User: How does this 63-residue minibinder sit on its target, the PTS system sorbose subfamily IIB component from Enterocloster?

Target: MIVLIRVDERLIHGEIVYSWKNAVRYDSLVVVSDEVAGNEMRKTALRIGCPQDVKVAIRSVADAIKMLNDPRLSKYRTMVLCEETVTALKVYEGIAERPEFNVGYMKPREGRQELTKGVHVTREEAEAIRRVKDMGVKINLQRVPTAPAASYEKAVEKLKF

Starting design: GEDEDERRMELAKLAYEIIKMVEEAKENGEELTEKQKKMLKRFEKIVEEFLKNDKNDLDKEFR

The predicted pose of the binder on its target:
């Protein structure tokens, strides 16, 4: 069962990954990144940073979708991690499950506007979130489980694209 | 326990810093300093020990 799909540009970042483990009780972590899947050093560093009792796969988009559709994964509580909202949208387009979509961390950079604290988006990145929402997915704007979630509807109204 | 998870987080942070260092040197056409080479050698030992004991590879279950 896929319990959460999360966007975090850091992918596996310290205490945040562990706090989400406690909140959603995942025991399996699927990291989706075409760039990282081809980089053995980065893959190993990500695995080192994972909780010790969690099964981990790091895959391209295409290979992750195959794994997420495999019935053998159903025995796990799986969190999916993506670096980008566009990547997460591709994952949703390839699977039948509709887990909650957490947009957790996207840093400031040129061309981005603040959607909520800690989350900055371009027009294209915001459009990806809207398309996921239009699939019937609940959007969660919350960096850590103990923080109050921001309203997606109110946050998106502030964007000026 | 929690102590092992904290150690993993610290090792992962070190690993990311070393990877960034190596990638920046490569992009700039620079050779690593002797200090940086020692850091890279330390990282390689951490990786070797981790991979020897890593039982959490989900891909092995999906052949």
């Amino acid at each position: 069962m896929i319990v959460l799909i999360r966007v975090d540009e850091r992918l596996i970042h310290g205490e945040i990954v562990y706090s989400w483990k406690n909140a959603v009780r995942y025991d399996s972590l699927v990291v989706v990144s075409d760039e990282v899947a081809g980089n053995e050093m980065r893959k190993t560093a990500l695995r080192i940073g994972c909780p010790q009792d969690v099964k981990v796969a790091i895959r391209s988009v295409a290979d992750a979708i195959k794994m997420l559709n495999d019935p053998r994964l159903s025995k796990y509580r799986t969190m999916v991690l993506c670096e980008e909202t566009v990547t997460a949208l591709k994952v949703y387009e390839g699977i039948a499950e509709r887990p909650e979509f957490n947009v957790g961390y996207m840093k400031p950079r040129e061309g981005r506007q603040e959607l909520t604290k800690g989350v900055h988006v371009t027009r294209e990145e915001a459009e990806a979130i809207r398309r996921v929402k239009d699939m019937g997915v609940k959007i969660n704007l919350q960096r850590v489980p103990t923080a109050p979630a921001a309203s997606y509807e109110k946050a998106v109204e502030k964007l000026k694209f | 326990g929690e102590d092992e998870d904290e150690r993993r987080m610290e090792l992962a942070k070190l690993a990311y810093e070393i990877i960034k260092m190596v990638e920046e040197a490569k992009e700039n056409g620079e050779e690593l300093t002797e200090k940086q080479k020692k850091m890279l050698k330390r990282f390689e030992k951490i990786v070797e020990e981790f991979l020897k004991n890593d039982k959490n590879d989900l891909d092995k279950e999906f052949r």

Expert: All structures and binding effects here are computed predictions, not measurements. The binder's first two helices lie against the target helix spanning M41 to G49. The following loop pairs its backbone with the target strand at V56, and a short third helix reaches target M67, L73 and Y76. This design is the first running best.

User: Binder G1 and N56 both hydrogen-bond to target Q52. Evaluate the effect of G1E/N56R on affinity.

Expert: Predicted affinity decreases. E1 only grazes target Q52, while R56 bonds to the target backbone at R47, C50 and P51. It may crowd its neighbors, since binder R8 and D54 lose their bonds to target C50 and R47.

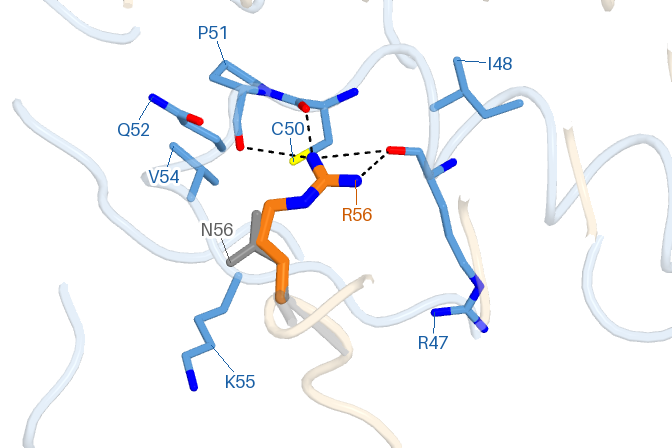
N56R near target R47, C50, P51 and Q52, with the old side chain gray, the new one orange and target residues blue. These views use one predicted model apiece and draw its polar contacts as dashes; the text goes by what most predictions agree on, which may be fewer bonds.

User: Binder E4 touches target Q52, and L58 nestles among target K55, V56, A57, M67 and Y76. What is the expected outcome of E4I/L58N?

Expert: Probably greatly diminished binding. No reliable pose emerges, so contacts cannot explain it, though putting a polar residue in leucine's greasy site is a plausible cost.

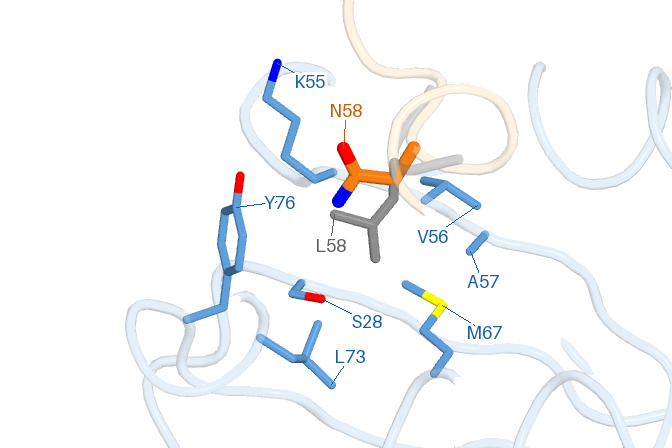
L58N among target K55, V56, A57, M67 and Y76.

User: Binder Y16 rests on target A45 and L46, and F50 on target R47 and I48. Rank Y16I/F50I against the running best.

Expert: The running best is predicted to bind more strongly. Neither isoleucine keeps a lasting contact, perhaps because both lack the rings' reach.

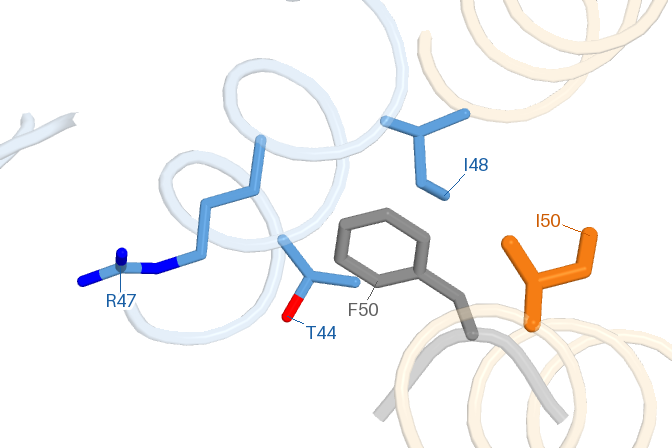
F50I beside target T44, R47 and I48.

User: Binder E23 forms a salt bridge with target R42, and F50 covers target R47 and I48. True or false: E23S/F50W weakens binding.

Expert: True, it is predicted to become much weaker. S23 loses the bridge, while W50 keeps phenylalanine's partners. The lost charge pair and the extra bulk may both contribute.

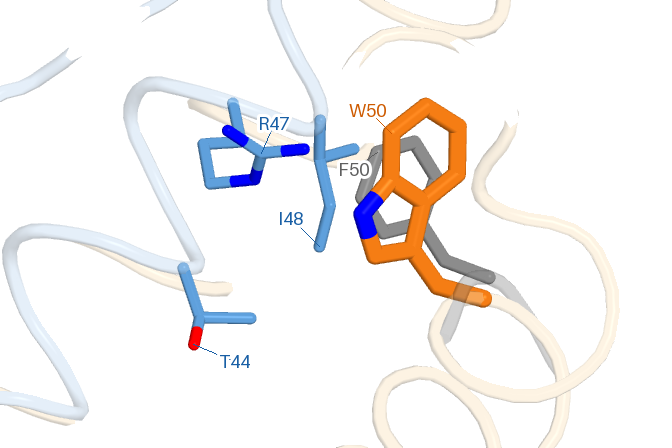
F50W beside target T44, R47 and I48.

User: Y16F/F50M changes the binder's rings over target A45 to I48. If built, would it beat the running best?

Expert: Probably not; it is expected to fall short. F16 retains target A45 and L46, but M50 finds no stable contact, suggesting that position 50 benefits from a ring.

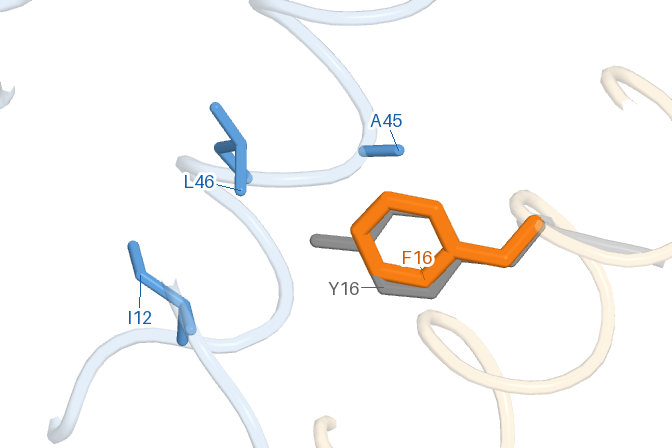
Y16F near target I12, A45 and L46.

User: Evaluate Y16L/L58N, which replaces the binder's tyrosine on target A45 and L46 and its leucine beside target M67 and Y76.

Expert: Computed affinity decreases. L16 touches only target A45. N58 keeps the backbone pairing but loses target A57, M67 and Y76, and binder E61 loses its bonds to target K55 and Y76. Poorer packing around position 58 is a likely cause.

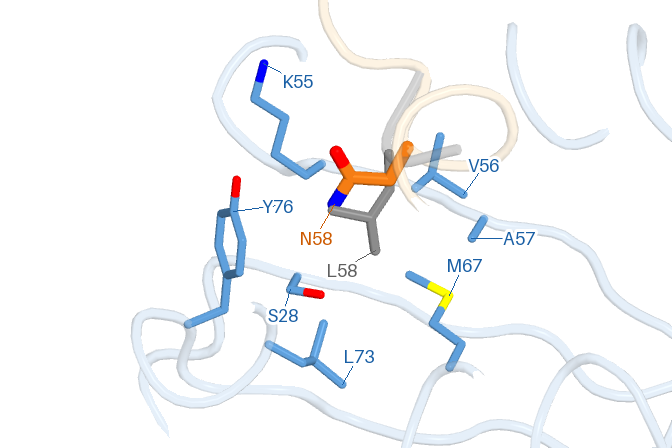
L58N with target K55, A57, M67 and Y76.

User: Binder L58 pairs with target V56, and D59 forms a salt bridge with target R59. What is expected of L58I/D59F?

Expert: Much poorer binding is predicted. F59 takes over most of leucine's site, leaving I58 only target Y76. The bridge disappears, as does binder N56's pairing with target V56, which suggests the segment slips out of register.

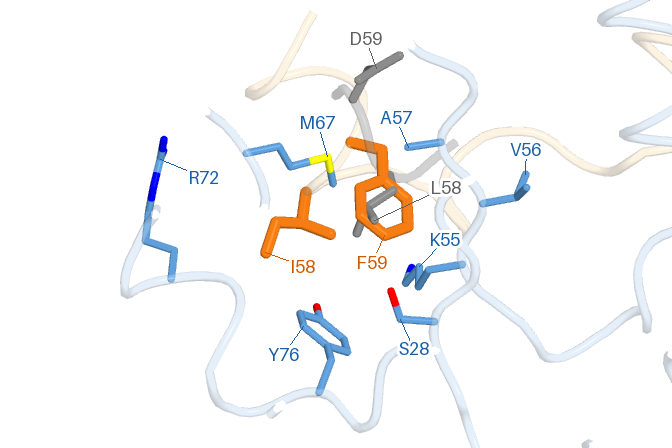
L58I/D59F near target K55, V56, A57, M67 and Y76.

User: Binder R8 bonds to the backbone of target C50, and F50 lies against target R47 and I48. Which binds more strongly, R8Y/F50V or the running best?

Expert: The running best, by a wide predicted margin. The variant cannot be placed with confidence, so neither change can be singled out.

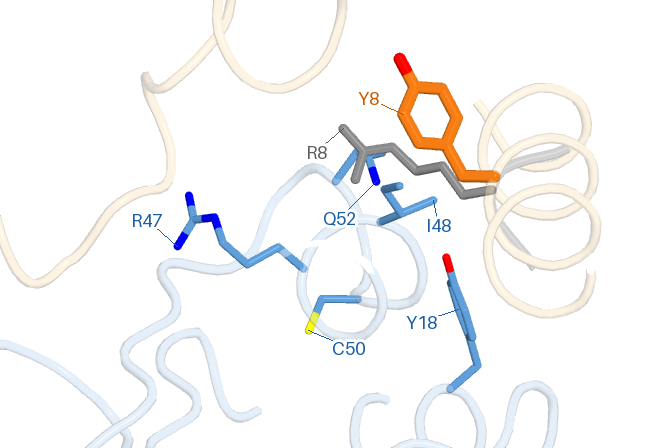
R8Y near target Y18, I48, C50 and Q52.

User: Binder E23 pairs with target R42, and N56 bonds to the target backbone at Q52 and V56. True or false: E23D/N56V weakens binding.

Expert: True, modelled binding is far weaker. There is no dependable pose to inspect, although valine's side chain cannot hydrogen-bond as asparagine's does, which may matter.

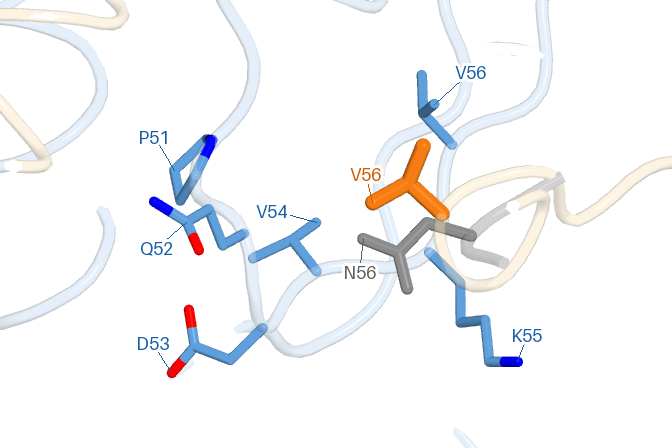
N56V beside target Q52, V54 and V56.

User: Binder K55 bonds through its backbone to the target's own K55, and E23 bridges to target R42. Would E23D/K55R beat the running best?

Expert: Probably not; it falls short in the prediction. Binder R55 keeps the backbone bond, but D23 loses the bridge, plausibly because aspartate is shorter.

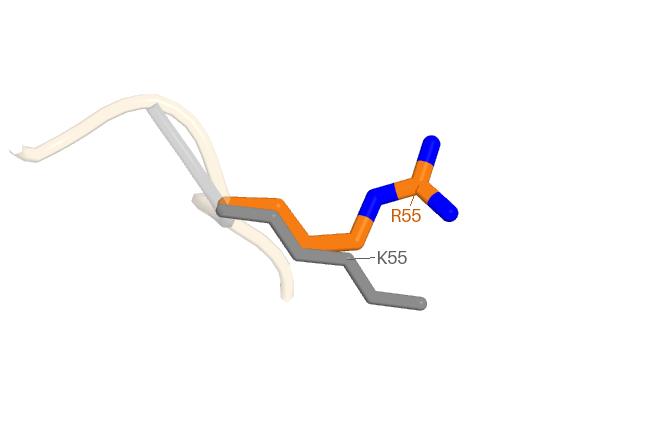
K55R, with no target residue close enough to be drawn.

User: Binder N56 bonds to the backbone of target Q52, and D59 pairs with target R59. Evaluate N56M/D59G.

Expert: Predicted affinity drops sharply. M56 lies along target Q52 to K55 without that hydrogen bond, and G59 merely brushes the surface. Losing both polar links may explain it, and glycine may also loosen the short helix.

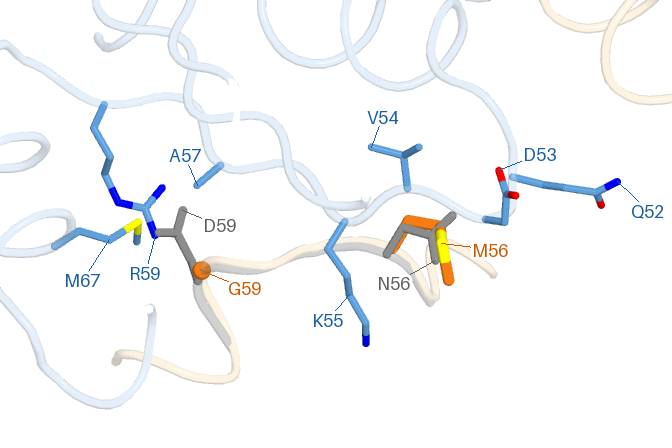
N56M/D59G near target Q52, V54, K55 and R59.

User: Binder M9 touches target G14 and Y18, while E23 pairs with target R42. What is the expected outcome of M9L/E23S?

Expert: Probably diminished binding. L9 keeps methionine's partners and S23 loses contact, so the missing salt bridge is the likelier cause.

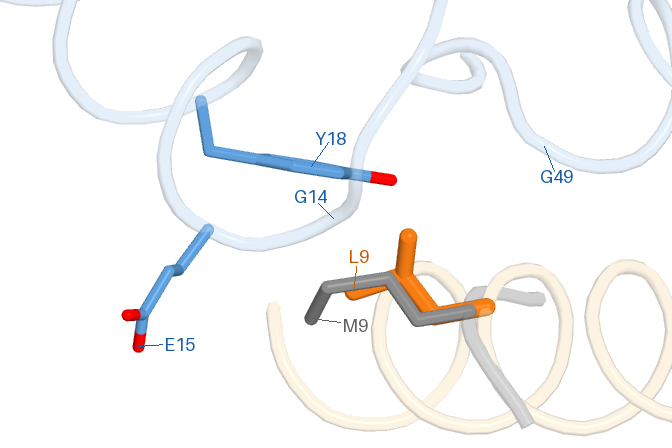
M9L near target G14 and Y18.

User: Binder F43 leans on target M41, and V47 on target T44. Rank F43L/V47N against the running best.

Expert: The running best is modelled as stronger. Both new residues keep the same partners, so the contacts give no clear explanation. A smaller hydrophobic surface is one possibility.

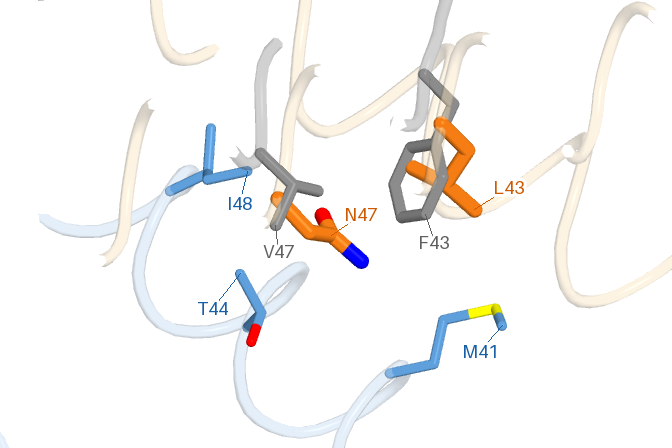
F43L/V47N beside target M41, T44 and I48.

User: Binder R8 meets target C50 and Q52, and F62 sits against target M67, D70, R72 and L73. True or false: R8S/F62M weakens binding.

Expert: True, it is predicted to become weaker. S8 trades the bond to target C50 for bonds to target I48 and Q52, and M62 keeps the ring's neighbors. The smaller side chains may fill these sites less well.

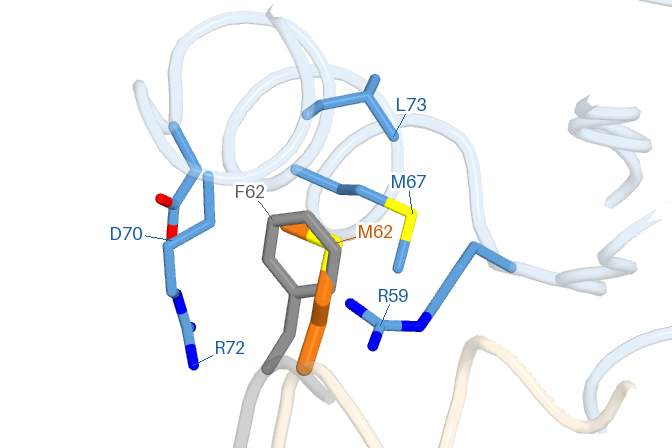
F62M among target R59, M67, D70, R72 and L73.

User: Binder M9 contacts target G14 and Y18, and A12 touches target I48. If built, would M9L/A12S beat the running best?

Expert: Most likely yes, by the prediction, and it becomes the running best. L9 now meets target H13, V17 and Y18. S12 keeps target I48 and adds a hydrogen bond to the backbone of target A45. That small hydroxyl may help seat the helix, though neither change is tested alone.

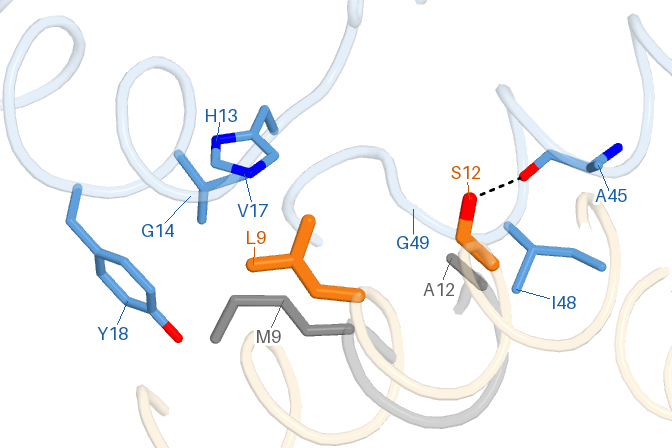
M9L/A12S near target H13, V17, Y18, A45 and I48.

User: Binder Y16 now only skims target A45, and E61 bonds to target K55 and Y76. Evaluate Y16L/E61D.

Expert: Predicted affinity increases, and both changes carry forward. L16 settles against target A45 and L46, while D61 keeps both bonds with a shorter side chain. Closer packing or reduced flexibility could help. Y16L's earlier loss may reflect its pairing with L58N, or the different background.

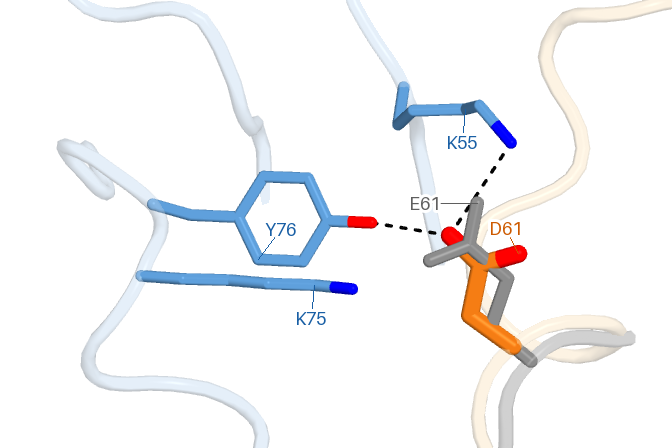
E61D beside target K55, K75 and Y76.

User: Binder D5 touches target P51 and bonds to the backbone of target Q52, while D61 engages target K55 and Y76. What is the expected outcome of D5Q/D61L?

Expert: Probably diminished binding. Q5 reaches target V17 and Y18 and shifts its bond to target G49. L61 touches target Y76 but forms neither the salt bridge nor the hydrogen bond, a likely cost.

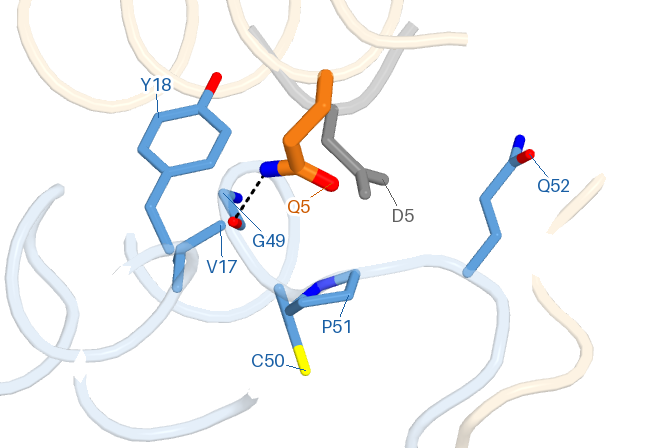
D5Q near target V17, Y18, G49, P51 and Q52.

User: Binder F50 now covers target T44, R47 and I48, and D61 holds target K55 and Y76. Rank F50W/D61L against the running best.

Expert: The running best is predicted to be far stronger. W50 retains only target I48, and L61 again lacks the polar bonds. Both trials containing F50W fare very poorly, suggesting tryptophan fits badly here.

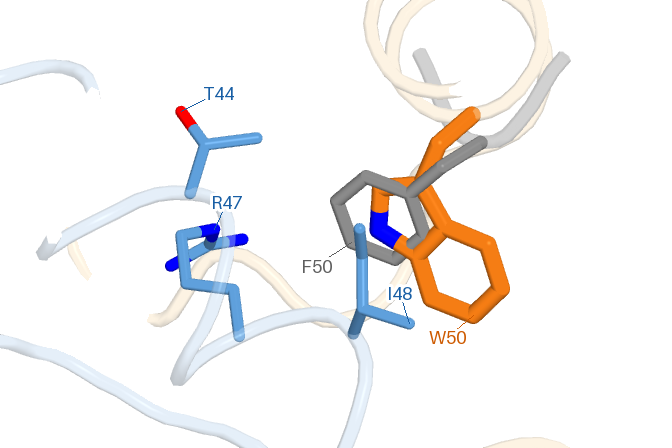
F50W with target T44, R47 and I48.

User: Binder D5 meets target P51 and Q52, and D59 bridges to target R59. True or false: D5Q/D59N weakens binding.

Expert: False; predicted binding barely shifts, and the running best stays. Q5 again reaches target V17, Y18 and G49, and N59 hydrogen-bonds to target R59. Both changes seem tolerated, although opposing effects could cancel.

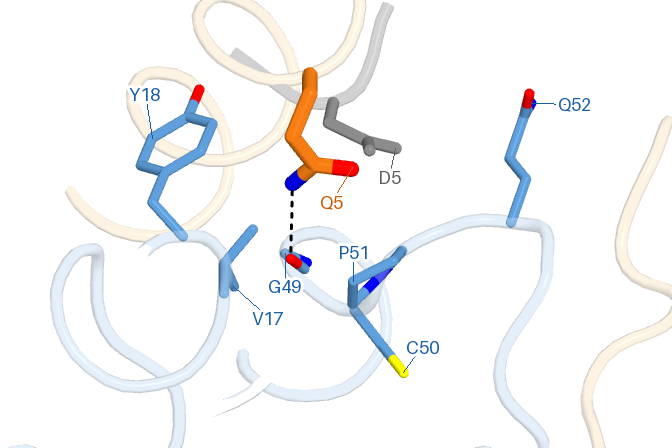
D5Q beside target V17, Y18, G49 and P51.

User: Which design is best overall?

Expert: The one carrying M9L/A12S/Y16L/E61D. It has a confidently modelled interface and is predicted to bind far better than the starting design.

Final design: GEDEDERRLELSKLALEIIKMVEEAKENGEELTEKQKKMLKRFEKIVEEFLKNDKNDLDKDFR

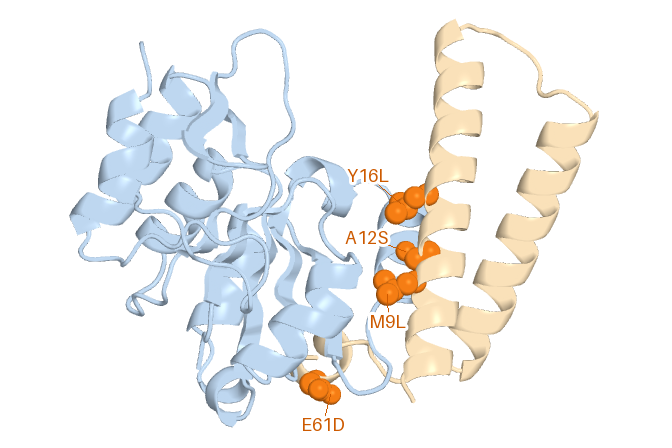
The whole final complex, with the target pale blue, the binder pale orange and the side chains of M9L/A12S/Y16L/E61D as orange spheres.

User: What does this target want from a binder?

Expert: Because the changes come in pairs, preferences at single positions are inferences. On the binder's first helix, the predictions favor leucine at 9 near target V17 and Y18, a small hydrogen-bond donor at 12, and leucine at 16 against target A45 and L46. They also favor keeping the long polar side chains of binder R8 and E23, the latter ending up bonded to target N39 rather than R42. On the second helix, hydrophobic F43, V47 and F50 cover the target helix, with phenylalanine preferred at 50 over both smaller and larger replacements.

Along the target strand, the predictions favor binder N56 and L58, which combine backbone pairing with side-chain hydrogen bonding and hydrophobic packing, respectively. Beyond them, they favor aspartate or asparagine at 59 for target R59, an acid at 61 for target K55 and Y76, and phenylalanine at 62 near target M67 and L73. They argue against shortening binder E23, replacing N56, making 58 polar, putting glycine or a bulky ring at 59, or trading the acid at 61 for leucine.